Nanobody edits against an actinomycete peptidoglycan-binding domain

A helix tyrosine stands out at this site, where it meets both a side chain and the backbone of the starting binder's CDR3 loop. The target is a peptidoglycan-binding domain-containing protein from Actinomycetes, and the binder is a 114-residue nanobody. All structures and outcomes here are computed, and none is measured.

Target sequence: MAVSVAMLGSGLLGVATATPASAATPTCDWVGSYAGAWVPMHRGTSTVNCNMVQGTNSPAVQKLQYSMNLCYGENLSLDGDFGPATKAALIRTQRKAGTPADGQYGPNTRTAMYHQAINGGCTRVP

Starting binder: QVQLVESGGGLVQAEGSLRLSCLVSGDVFSLATVGWYRQAPGKQREFVARILVLGEINYADSVRGRFTISKDNSKKTLYLQMGSLQPEDTAVYYCRLLSLGEYWGQGTQVTVSS

Numbering is sequential along each chain, not by an antibody scheme. The tyrosine is target Y66. It hydrogen-bonds to the backbone of binder S99 and G101, while binder L98 rests against it and target N69 and L70. In CDR1, L31 lies along target G120 and G121, and T33 bonds to the backbone of target L70. In CDR2, R50 and L52 cover the target's Y72–N75 stretch, while V53 and L54 meet a patch formed by target C71, Y114, G121 and C122. Framework Y37 bonds to target N75.

Each trial edits the template, meaning the best design so far, and is judged against it. All edits are in the binder.

In trial 1, the binder bearing R50→I/V53→T is predicted to underperform the template, which is kept. R50 hydrogen-bonds to target N75 and the G73 backbone, which an isoleucine side chain cannot do. Threonine brings a hydroxyl to where V53 leans on target G121 and C122. The variant has no reliable placement on the target, and either edit could be responsible.

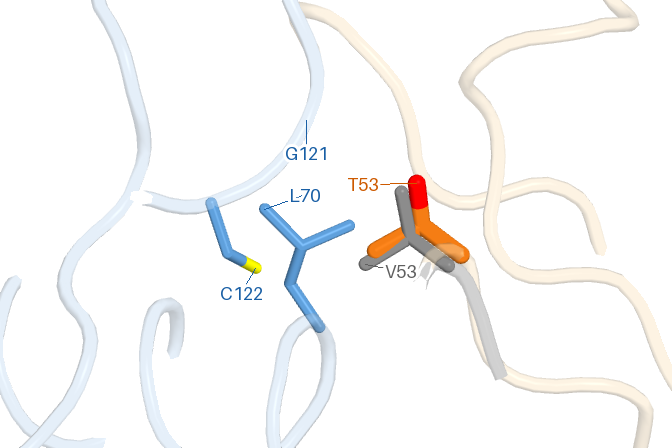
V53→T near target L70, G121 and C122, with the old side chain gray, the new one orange and target residues blue. In every panel, a dashed line is a polar contact in that particular model; the description keeps to bonds found in a majority of the models.

With V53→I/E102→Y in trial 2, predicted affinity falls sharply, and neither edit is kept. Isoleucine adds bulk against target G121 and C122, while tyrosine replaces a CDR3 glutamate that only grazes target Y66. The model cannot settle on a bound arrangement, and the two effects cannot be separated here.

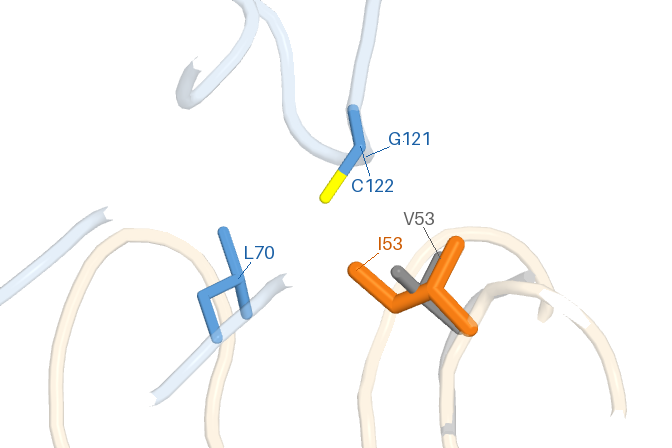
V53→I near target L70, G121 and C122.

In trial 3, L31→F makes predicted binding much weaker and is dropped. L31 lies against target G120 and forms a backbone-to-backbone hydrogen bond with G121. Glycines let a partner approach closely, so a rigid ring may be hard to accommodate, though the variant's placement is too uncertain to show this.

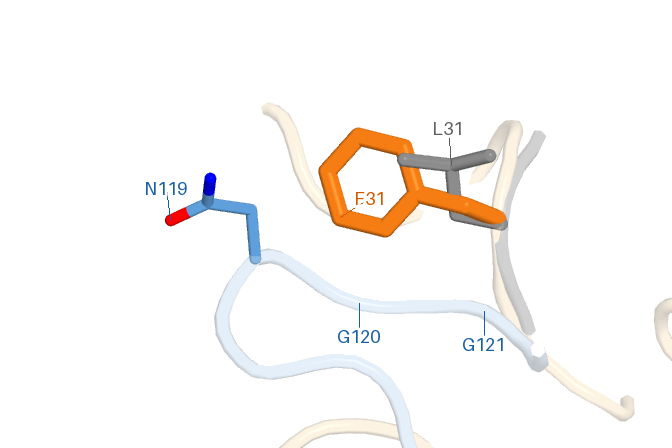
L31→F beside target N119, G120 and G121.

In trial 4, the computed effect of L31→N/L52→N on binding is a large reduction, so the template stands. Both leucines supply nonpolar surface, L31 to target G120 and L52 to target Y72 and G73. Shorter, polar asparagines plausibly cover these surfaces poorly. No dependable complex emerges, and the loss belongs to the pair.

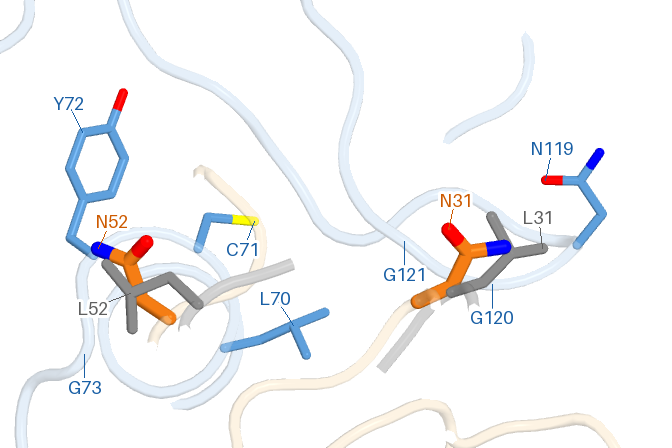
L31→N/L52→N with target L70–G73 and N119–G121.

In trial 5, the binder bearing N58→R is predicted to do worse than the template and is set aside. N58, in CDR2, has no lasting contact with the target, and the variant cannot be placed with confidence, so contacts do not explain the result. The edit does add a large cation to a region that already holds binder R50.

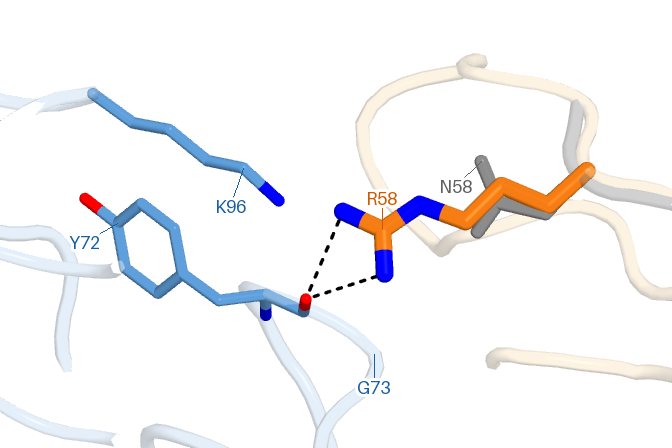
N58→R near target Y72, G73 and K96.

With R50→K/N58→R in trial 6, predicted affinity rises, and this variant becomes the template. K50 keeps the contact and backbone hydrogen bond with target G73, although the bonds from positions 50 and 37 to target N75 drop out. R58 now bonds to the backbone of target Y72 and G73, despite the like charge of target K96 nearby, and V53 gains contact with target L70.

Since N58→R alone is unfavorable, its value appears to depend on position 50. Perhaps the slimmer lysine leaves room that a second arginine does not. R50→K is not tested alone, so its own share is unknown.

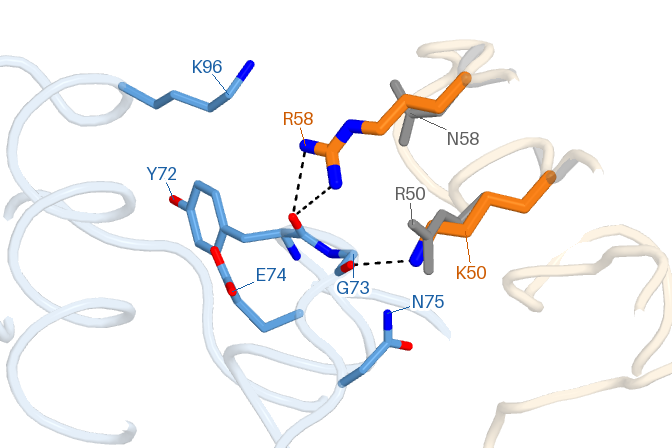
R50→K/N58→R with target Y72, G73, E74, N75 and K96.

In trial 7, S99→G makes predicted binding stronger and is carried forward. The backbone at this CDR3 position keeps its hydrogen bond to target Y66 and adds one to target Q116, while binder L100 comes to rest on target N119. Contacts of K50 with target G73 and of V53 with target C122 fade. Serine bonds here through its backbone, so removing the side chain probably costs little and lets the loop settle closer.

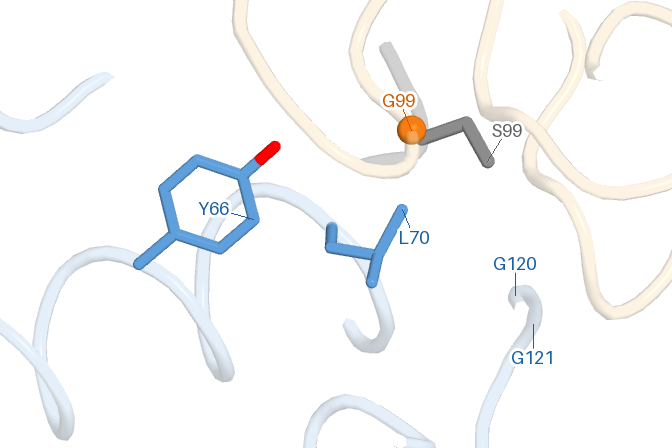
S99→G with target Y66, L70, G120 and G121.

In trial 8, the modelled effect of L31→H on binding is a large reduction, and leucine stays. Histidine retains the contact with target G120 and the backbone bond to G121. Binder K50, V53 and L100 even gain contacts, with target G73, C122 and G120 respectively. The contacts therefore do not explain the loss, although it echoes the result for phenylalanine, another ring.

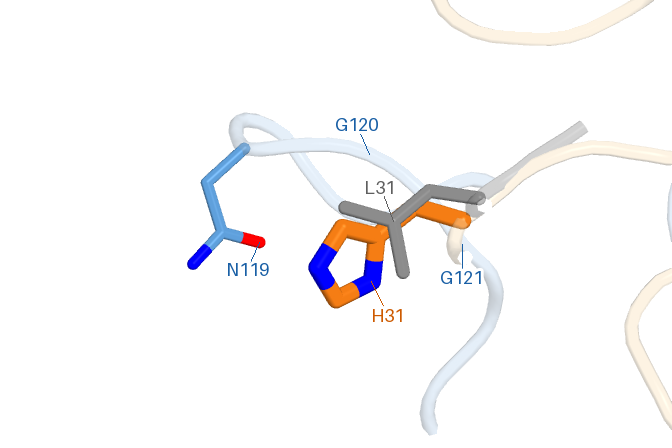
L31→H beside target N119, G120 and G121.

In trial 9, the binder bearing L31→K is predicted to perform about like the template, which is unchanged. Lysine preserves the contacts with target G120 and G121. The gains elsewhere match those seen with histidine, while L100 leaves target N119. Lysine's flexible hydrocarbon stem may stand in for leucine in a way that a ring or a short amide cannot.

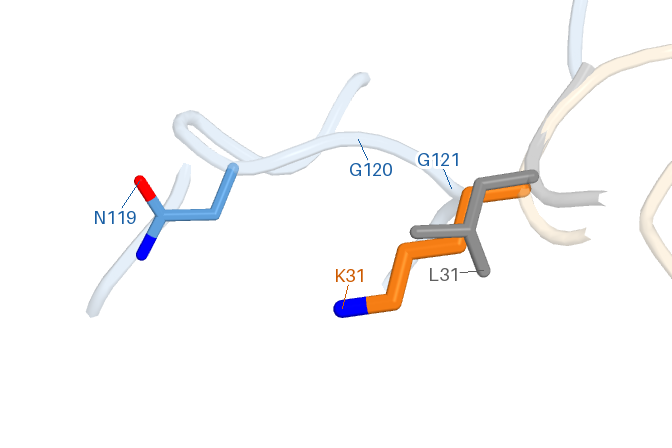
L31→K beside target N119, G120 and G121.

With V53→I in trial 10, predicted affinity falls steeply, so valine is retained. V53 now sits against target L70, and the isoleucine variant finds no trustworthy binding position. With the edit isolated, the result suggests that even one more carbon is too much here.

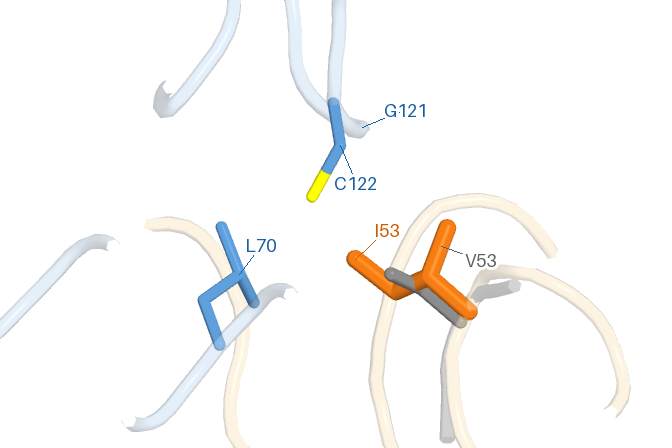
V53→I near target L70, G121 and C122.

In trial 11, L52→F makes predicted binding far weaker and is not adopted. L52 lies over target Y72 and G73. An aromatic ring might seem a natural partner for tyrosine, but the model is unsure where this variant sits. Phenylalanine may be too broad for a spot so close to the target backbone.

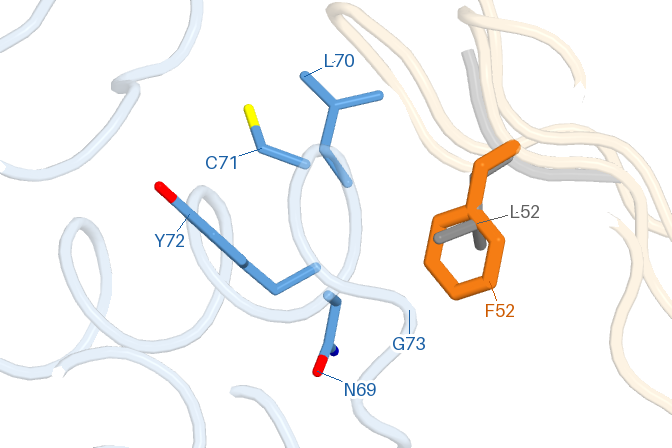
L52→F, with the variant laid onto the earlier design's pose, near target N69–G73.

In trial 12, the predicted effect of L54→F/G101→V on binding is a large reduction, and both edits are discarded. L54 fits against target C71, Y114 and C122, and the G101 backbone bonds to target Y66. Phenylalanine could crowd the first patch, or valine could restrict a backbone shape that glycine allows. The bound arrangement is unresolved, and neither edit can be singled out.

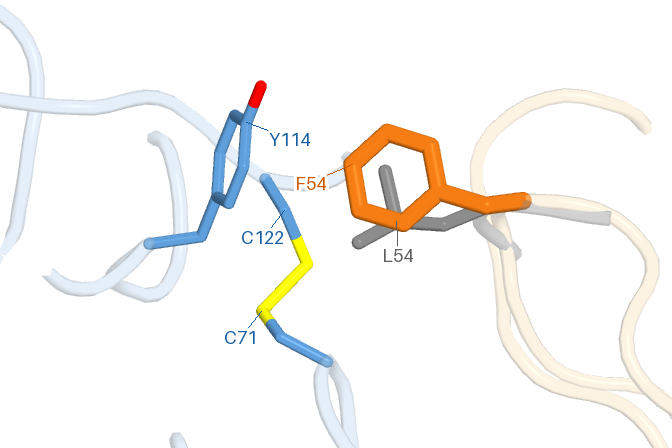
L54→F near target C71, Y114 and C122.

In trial 13, the binder bearing R58→D is predicted to fall short of the template, so arginine remains. Aspartate removes the like-charge pairing with target K96, but it makes no stable target contact and loses the bonds to the Y72 and G73 backbone. V53 regains target C122. With K50 present, reaching backbone carbonyls with a long hydrogen-bond donor seems to matter more than complementing the nearby charge.

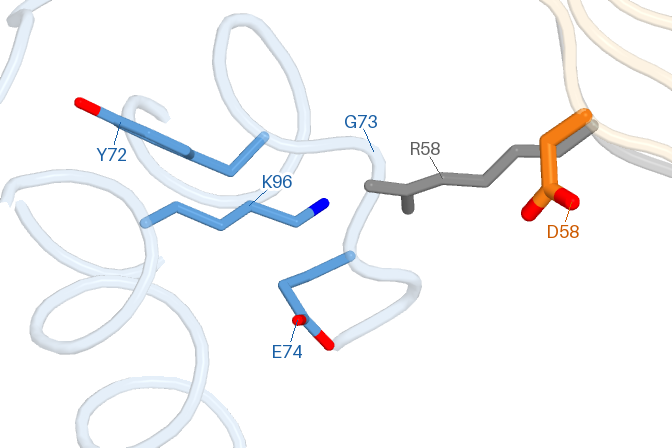
R58→D with target Y72, G73, E74 and K96.

With L52→I in trial 14, predicted affinity rises, and the edit joins the template. Isoleucine covers target Y72 and G73 as leucine does. Nearby, binder T33 gains a close contact with target L70, and K50 adds a hydrogen bond to the target E74 backbone. The two side chains are equal in size and both nonpolar, so the gain probably comes from shape, with branching nearer the backbone helping the neighbors seat.

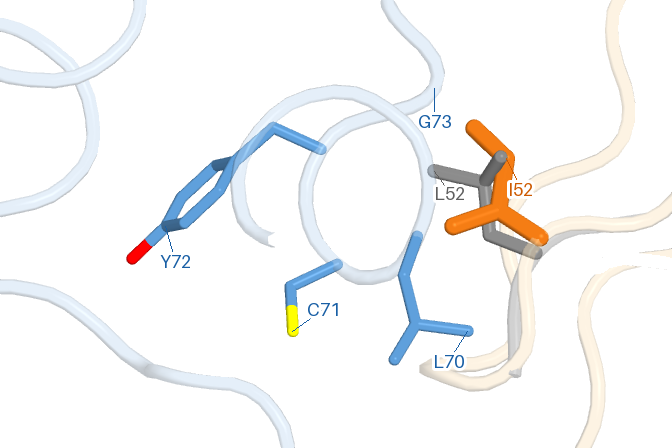
L52→I with target L70, C71, Y72 and G73.

In trial 15, V53→I on this template makes predicted binding much weaker, and valine stays. Isoleucine reaches target G121 and C122 as well as L70. However, binder T33 loses its close contact with target L70, Y37 its bond to target N75, and K50 its bond to target E74. The extra bulk appears to prop the binder up, gaining local contact at the expense of the wider fit.

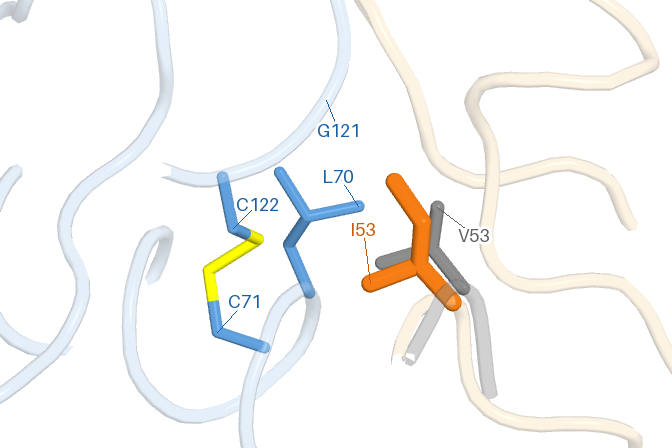
V53→I with target L70, C71, G121 and C122.

In trial 16, the computed effect of I52→Q on binding is a large reduction, and isoleucine is kept. Glutamine puts a polar amide where isoleucine covers target Y72 and G73, and the variant has no credible docked position. Together with the asparagine and phenylalanine variants, this suggests a need for a compact aliphatic side chain.

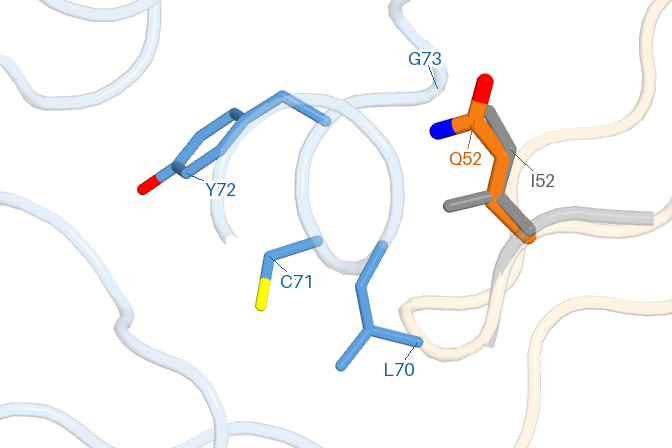
I52→Q with target L70, C71, Y72 and G73.

In trial 17, the binder bearing L54→M is predicted to roughly match the template, so leucine stays. Methionine holds the contacts with target C71 and Y114 and extends to C122. A flexible nonpolar chain seems to suit this patch about as well as leucine, with no clear benefit from the added reach.

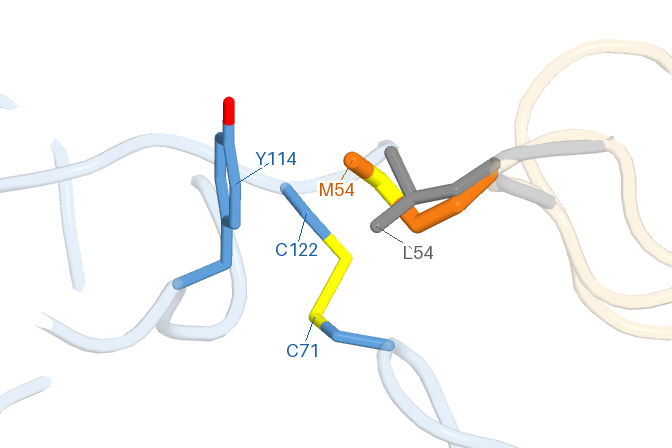
L54→M with target C71, Y114 and C122.

The best design overall comes from trial 14 and carries R50→K/L52→I/N58→R/S99→G. It is predicted to bind far better than the starting nanobody, and its interface is modelled with confidence.

Final binder: QVQLVESGGGLVQAEGSLRLSCLVSGDVFSLATVGWYRQAPGKQREFVAKIIVLGEIRYADSVRGRFTISKDNSKKTLYLQMGSLQPEDTAVYYCRLLGLGEYWGQGTQVTVSS

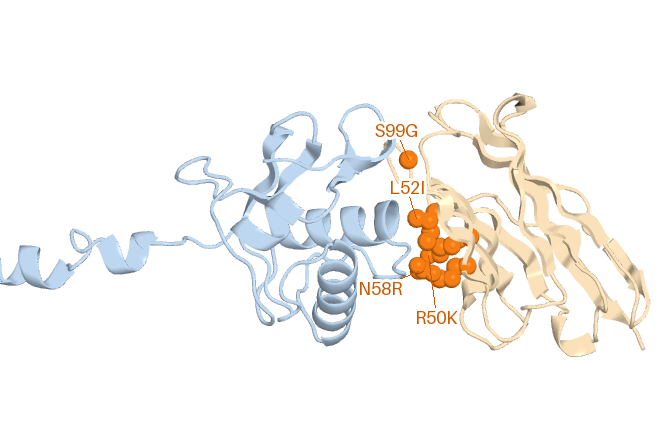
The whole final complex, with the target pale blue, the binder pale orange and the side chains that differ from the start as orange spheres.

The predictions favor a binder that lies close to this target and bonds extensively to its backbone. In CDR2, they favor lysine at 50 together with arginine at 58. In the final model, K50 bonds to target G73, E74 and N75, and R58 to Y72 and G73. Binder Y37 also bonds to target N75, and binder E56 forms a salt bridge with target K96. Between these polar contacts, the preference is for well-fitted aliphatic side chains: isoleucine at 52 over target Y72 and G73, valine at 53 against L70, and leucine or methionine at 54 against C71 and Y114.

In CDR3, glycine is favored at 99, with the binder backbone from 99 to 101 bonding to target Y66 and Q116, and L98 covering target Y66, N69 and L70. In CDR1, T33 holds target L70, and position 31 takes leucine or lysine along target G120 and G121.

The predictions argue against rings at 31 or 52, polar amides at 52, isoleucine at 53, aspartate at 58, and arginine at both 50 and 58. Added contacts alone are a poor guide here, since several variants gain them without any rise in predicted affinity.